# Shaping a minibinder against a nicotinate-nucleotide adenylyltransferase

A tryptophan on a loop, directly following another tryptophan, is the landmark of this site on a probable nicotinate-nucleotide adenylyltransferase from Pseudomonadota. All structures and binding outcomes here were computed, and none were measured.

Target sequence: MTDAIGLLGGTFDPVHFAHLRLAQVAIERLALATVRWIPSGQPGHRGPPAAAVEHRLAMLQLAIADDPHFMLDAADARSEVPTFTVNTLARLRTELGAEVPLVLIIGADQLLALDTWWEWKRLFDLAHVAVAQRPRFELKSGALRGELALEYARRAGAQVDITTSPAGRIASFEMTPLDISSSAIRVDIASGRSPRYLLPDAVLDYIAAQQLYSKETDSR

Starting 66-residue minibinder: MALDEQATEEERRMMRYAQRRYPGLSSEQAARLFGAYFKWSEDNDDDESEMSLFLRFLREHRDEFI

Every substitution was made in the binder, and each candidate was built on, and compared with, the best design so far.

## Candidate 1

Gln19 to Glu changed a helix 2 residue resting on target Trp118, and Ser26 to Asn changed a loop residue with no steady contact. Introducing both gave essentially no shift in predicted binding, and neither was kept. Glu19 still lay against Trp118, as its similar shape would suggest, while Asn26 only grazed target Trp118 and Glu119.

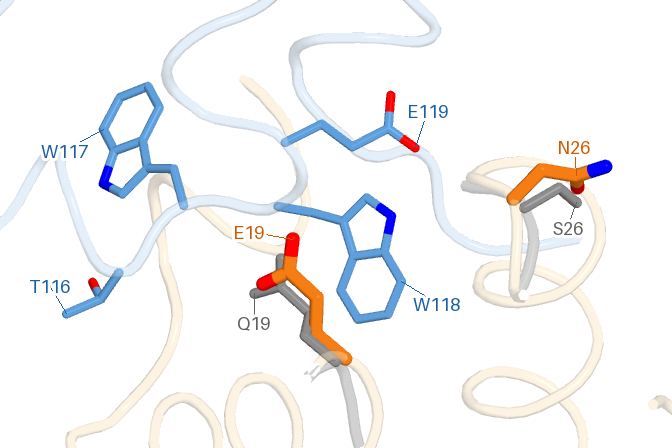
Gln19 to Glu and Ser26 to Asn near target Trp118 and Glu119, with old side chains gray, new ones orange and target residues blue. Each close-up shows one of several predicted models, with close polar atoms joined by dashes; only those that persist from model to model count as bonds in the text.

## Candidate 2

Ala31 to Glu replaced a helix 3 residue touching target Pro82, Thr83 and Phe84, while Glu42 to Lys lay away from the interface. After these substitutions, predicted affinity was higher, and both were carried forward.

Glu31 retained that packing, reached target Val81, and hydrogen-bonded to target Asn87 and the backbone of Phe84. Lys42 made no steady contact. A carboxylate accepting bonds that alanine cannot form was the likelier cause, though it was not tested alone.

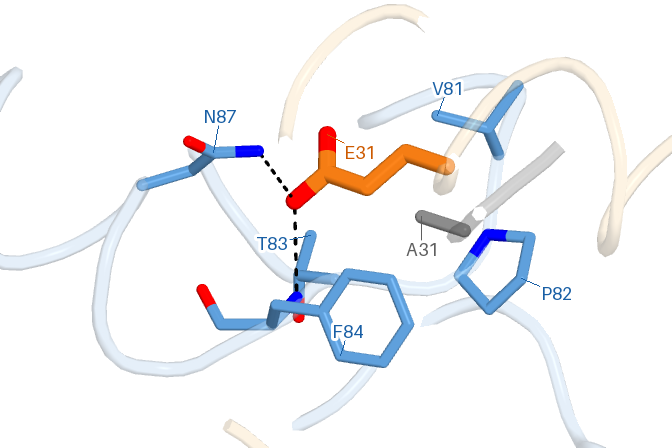
Ala31 to Glu beside target Val81 through Phe84 and Asn87.

## Candidate 3

Glu31 to Ala reversed that substitution, Phe38 to Val altered a helix 3 residue lying on target Gly44, His45 and Pro82, and Glu10 to Lys involved no steady contact. As a result, predicted affinity decreased sharply.

Ala31 touched only target Phe84, and Val38 only Gly44. Losing both the hydrogen bonds and the broad aromatic ring probably loosened helix 3.

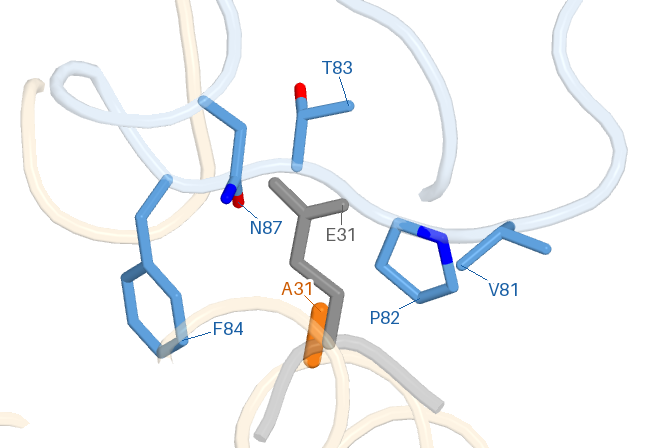
Glu31 to Ala beside target Val81 through Phe84 and Asn87.

## Candidate 4

Leu3 to Glu changed a helix 1 residue that packed along target Pro82 through Phe84 and shared a backbone hydrogen bond with Thr83. Phe34 to Tyr changed a helix 3 ring touching target Phe84 and Trp118. Within the binder, these changes greatly decreased predicted affinity.

No reliable bound arrangement emerged. Either the charge or the hydroxyl may have been unwelcome against these largely nonpolar surfaces.

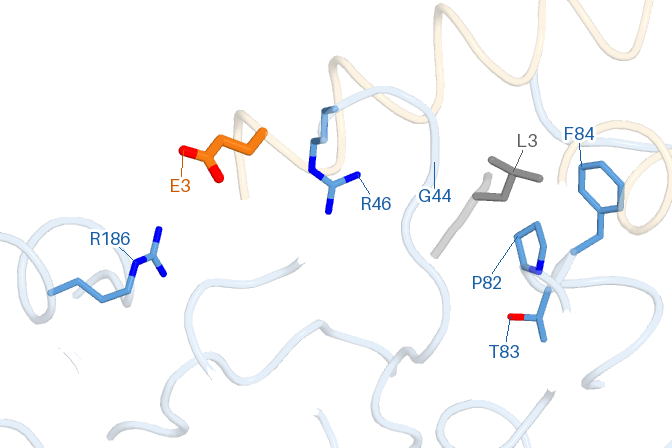
Leu3 to Glu, overlaid on the earlier pose, near target Pro82, Thr83 and Phe84.

## Candidate 5

Glu11 to Asp shortened a helix 2 side chain that touched target His45 and bonded to its backbone. Glu31 to Gln neutralized the carboxylate bonded to target Phe84 and Asn87. Predicted affinity ended up far below that of the best design so far.

The binder could not be placed with confidence. Reach at position 11 or charge at 31 may have mattered, despite how conservative both substitutions looked.

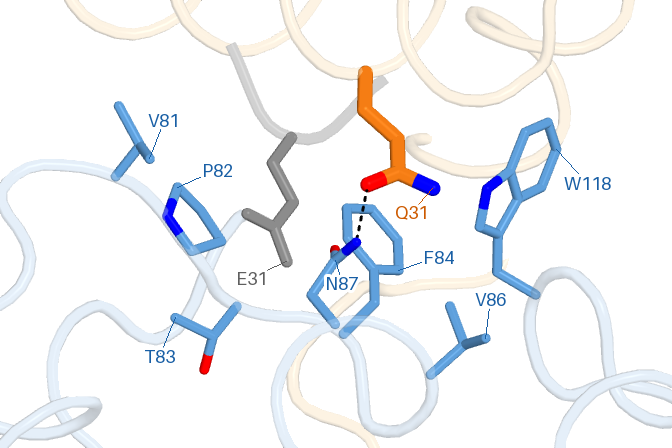
Glu31 to Gln near target Pro82, Thr83, Phe84 and Asn87.

## Candidate 6

Glu11 to Thr and Phe38 to Gln both altered residues touching target His45, with Phe38 also covering Gly44 and Pro82. On the computed evidence, the pair seemed to hurt binding badly.

The pose was again uncertain. Threonine was plausibly too short to bond to that loop's backbone, and glutamine offered no flat ring to lay against it.

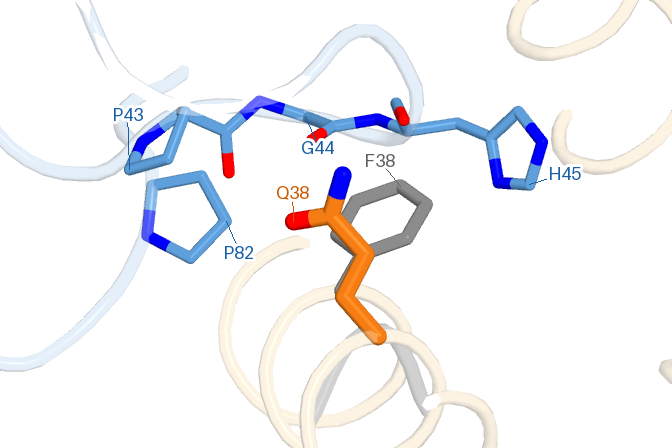
Phe38 to Gln, overlaid on the earlier pose, near target Gly44, His45 and Pro82.

## Candidate 7

Arg12 to Met in helix 2 and Glu50 to Trp in helix 4 replaced residues hydrogen-bonded to target Thr116 and His45, respectively. Introducing them brought a decline in predicted binding.

Met12 still leaned on Thr116 but lacked arginine's hydrogen-bond donors, and Trp50 had no steady contact. The missing polar bonds probably accounted for the decline.

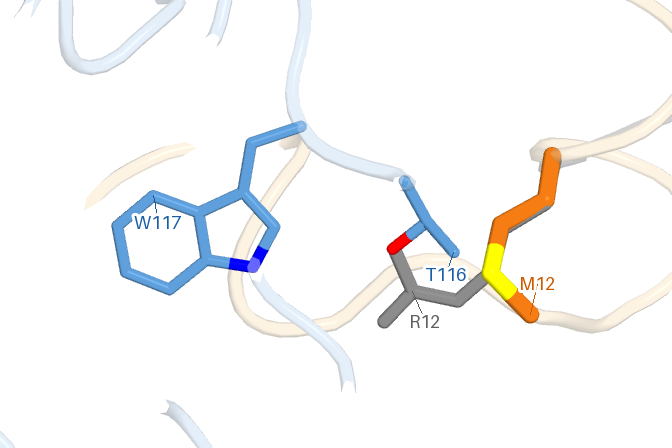
Arg12 to Met beside target Thr116 and Trp117.

## Candidate 8

Ala18 to Val enlarged a helix 2 residue touching target Trp118. Glu9 to Pro and Asp63 to Ser changed positions without steady contacts. After these substitutions, predicted affinity was higher, and all three were kept.

Val18 stayed on Trp118, binder Leu25 lost touch with that ring, and Pro9 and Ser63 remained off the interface. The contacts did not clearly explain the gain. Valine may have fitted the ring more snugly, or proline may have stiffened the start of helix 2.

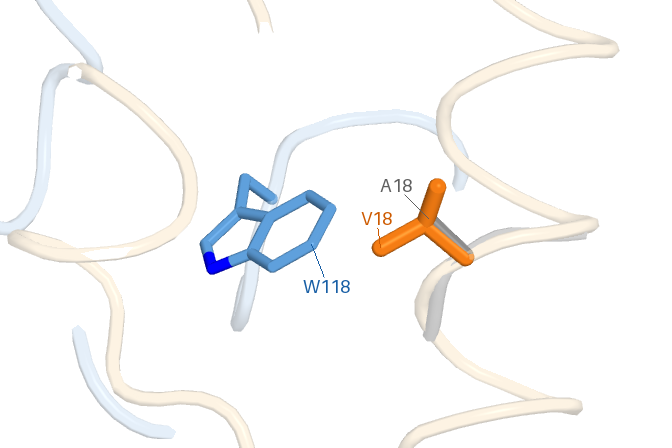
Ala18 to Val against target Trp118.

## Candidate 9

Ala30 to Val enlarged a helix 3 residue against target Trp118, while Glu31 to Tyr replaced the hydrogen-bond partner of target Phe84 and Asn87. As a result, predicted affinity fell steeply.

No dependable pose was found. Added bulk at adjacent positions may have crowded the interface, on top of losing the carboxylate.

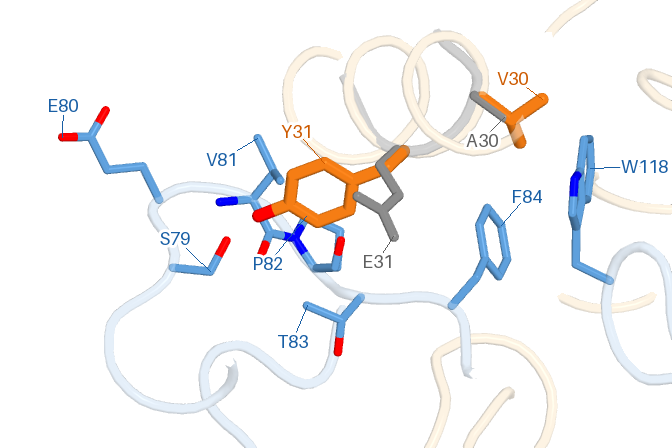
Glu31 to Tyr and Ala30 to Val, overlaid on the earlier pose, near target Val81 through Phe84 and Trp118.

## Candidate 10

Arg12 to Asp replaced the residue bonded to target Thr116, and Tyr37 to His changed a helix 3 residue that only brushed target His45. These changes decreased the binder's predicted affinity.

Asp12 scarcely reached Thr116, and His37 remained marginal. Like methionine earlier, aspartate made no hydrogen bond there, suggesting that the position suited a long donor.

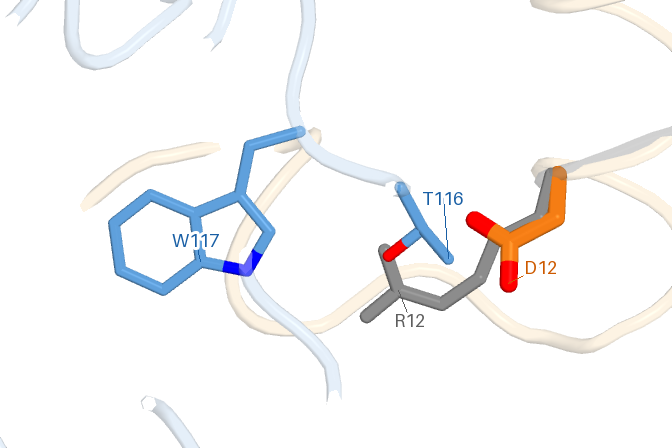
Arg12 to Asp beside target Thr116 and Trp117.

## Candidate 11

Asp4 to Pro changed a well-connected helix 1 residue, which packed against target Phe84 and Trp117 and hydrogen-bonded to the Thr85 side chain and the backbones of Thr85 and Trp118. Phe38 to Leu replaced the ring on target Gly44, His45 and Pro82. Expected affinity was greatly diminished versus the best design so far.

The complex had no convincing pose. Proline could not have reproduced the carboxylate's bonds and may have distorted the helix, leaving leucine's share of the loss unknown.

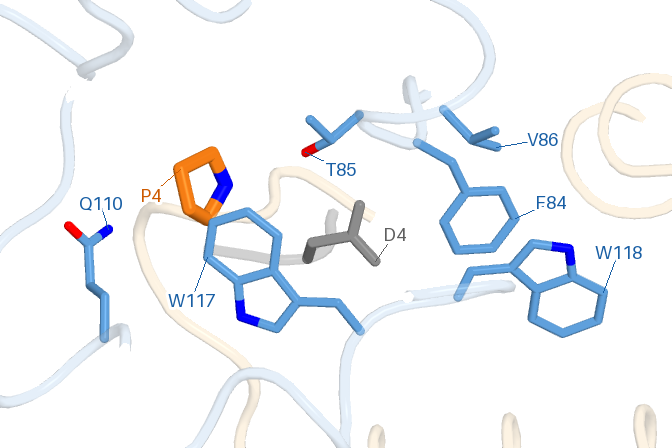
Asp4 to Pro, overlaid on the earlier pose, near target Phe84, Thr85, Trp117 and Trp118.

## Candidate 12

Met1 to Glu changed the binder's first residue, which nestled against target Gly9, Ile38, Thr85 and Thr88 and bonded through its backbone to Thr83 and Thr88. Glu28 to Asp shortened a helix 3 residue touching target Asn87. The pair appeared to hurt modelled binding.

Glu1 touched only target Gly10. Asp28 gained a hydrogen bond to Asn87 while binder Ser27 lost one. Most likely, a charged side chain suited methionine's niche poorly.

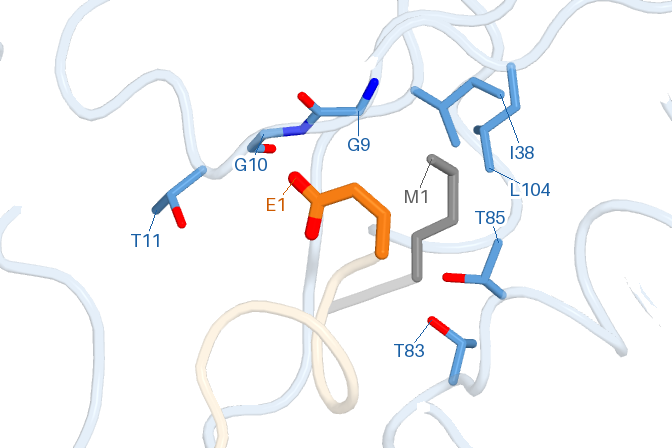
Met1 to Glu near target Gly9, Gly10, Ile38, Thr83 and Thr85.

## Candidate 13

Met1 to Val altered that same nestled residue, and Glu31 to Leu replaced the carboxylate bonded to target Phe84 and Asn87. Introducing both gave a decline in computed binding.

Val1 shifted to target Gly9, Gly10 and Ser40, trading its former backbone bonds for ones with Ile38 and Pro39. Leu31 packed along target Pro82 through Phe84 without hydrogen bonds. Being nonpolar apparently fell short at one or both positions.

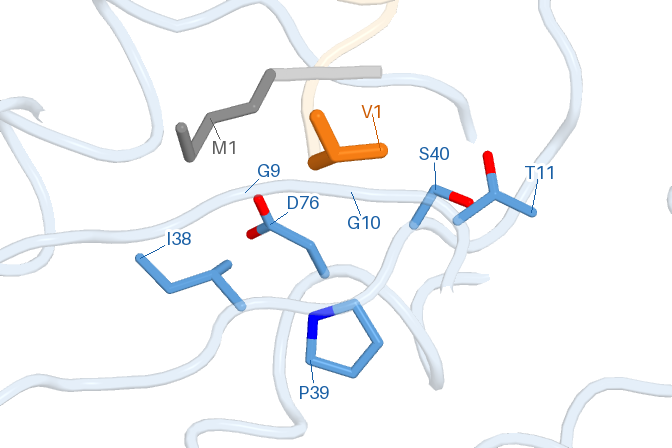
Met1 to Val near target Gly9, Gly10, Ile38, Pro39 and Ser40.

## Candidate 14

Asp4 to Asn neutralized the residue bonded to target Thr85 and Trp118, and Glu5 to Asp shortened its neighbor on target Trp117. Afterward, predicted affinity was much lower.

Asn4 touched only Trp117 and lost the hydrogen bonds, whereas Asp5 kept Trp117 and added target Gln110. This pointed toward position 4, where an amide probably could not match a carboxylate as an acceptor.

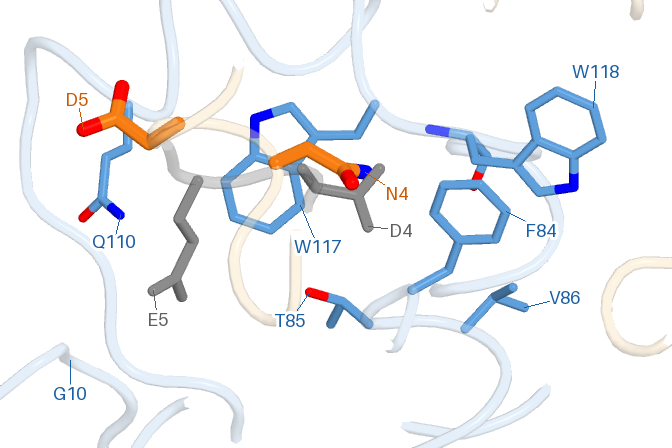
Asp4 to Asn and Glu5 to Asp near target Thr85, Gln110, Trp117 and Trp118.

## Candidate 15

Asp4 to Lys reversed the charge facing target Thr85 and Trp118, while Tyr37 to Phe changed a residue skimming target His45. As a result, expected affinity decreased heavily.

Lys4 touched only target Phe84, Phe37 had no steady contact, and binder Met1 lost its bonds to target Thr83. Lysine's amine donates hydrogen bonds, so it was probably mismatched to a spot that called for an acceptor.

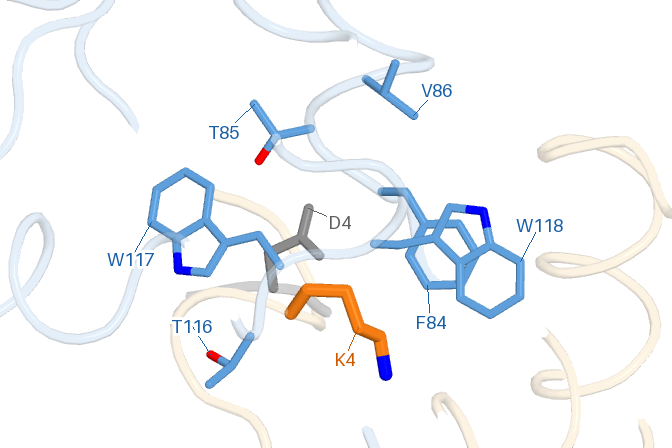
Asp4 to Lys near target Phe84, Thr85, Trp117 and Trp118.

## Candidate 16

Ala2 to Gly trimmed a helix 1 residue in faint contact with target Ser40 and Thr83, and Glu28 to Leu replaced a residue resting on target Asn87. These changes increased the binder's predicted affinity, and both were kept.

Gly2 formed a backbone hydrogen bond to Thr83, and Leu28 still packed on Asn87. Binder Met1 and Gln19 gained bonds to target Asp76 and the Glu119 backbone, respectively. Glycine's flexibility may have helped the N-terminus settle, although leucine could also have contributed.

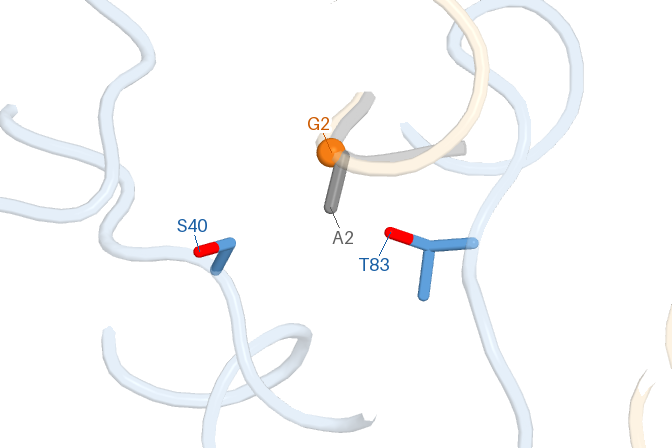
Ala2 to Gly beside target Ser40 and Thr83.

## What this target wants from a binder

Candidate 16 was the best overall, with a confidently modelled interface and predicted binding far better than at the start. It carried Gly2, Pro9, Val18, Leu28, Glu31, Lys42 and Ser63.

Final sequence: MGLDEQATPEERRMMRYVQRRYPGLSSLQAERLFGAYFKWSKDNDDDESEMSLFLRFLREHRSEFI

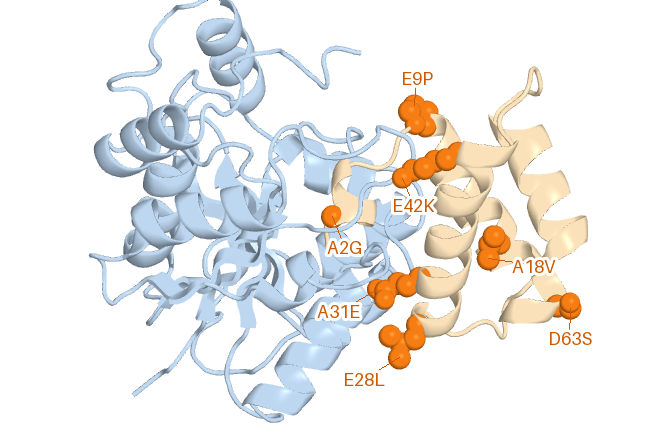
The final complex, with the target pale blue, the binder pale orange and side chains that differ from the start as orange spheres.

Because substitutions came in groups, the preferences at single positions remained inferences. The predictions favored carboxylates at two binder positions: Asp4, linking target Thr85 and Trp118, and Glu31, bonding to target Phe84 and Asn87. They also favored long polar side chains, with Glu11 reaching target His45 and Arg12 reaching target Thr116.

Nonpolar packing supported those bonds. Binder Met1 sat by target Gly9 and Ile38, followed by a flexible Gly2. Binder Leu3 and Phe34 lay on target Phe84, Val18 and Ala30 on target Trp118, and Phe38 across target Gly44, His45 and Pro82.

The predictions argued against charge at binder positions 1 and 3, shorter side chains at 11 and 12, extra bulk at 30 and 31, and losing the ring at 38. Above all, they favored keeping the carboxylates at 4 and 31, since even the matching amides appeared only in candidates with far weaker predicted binding.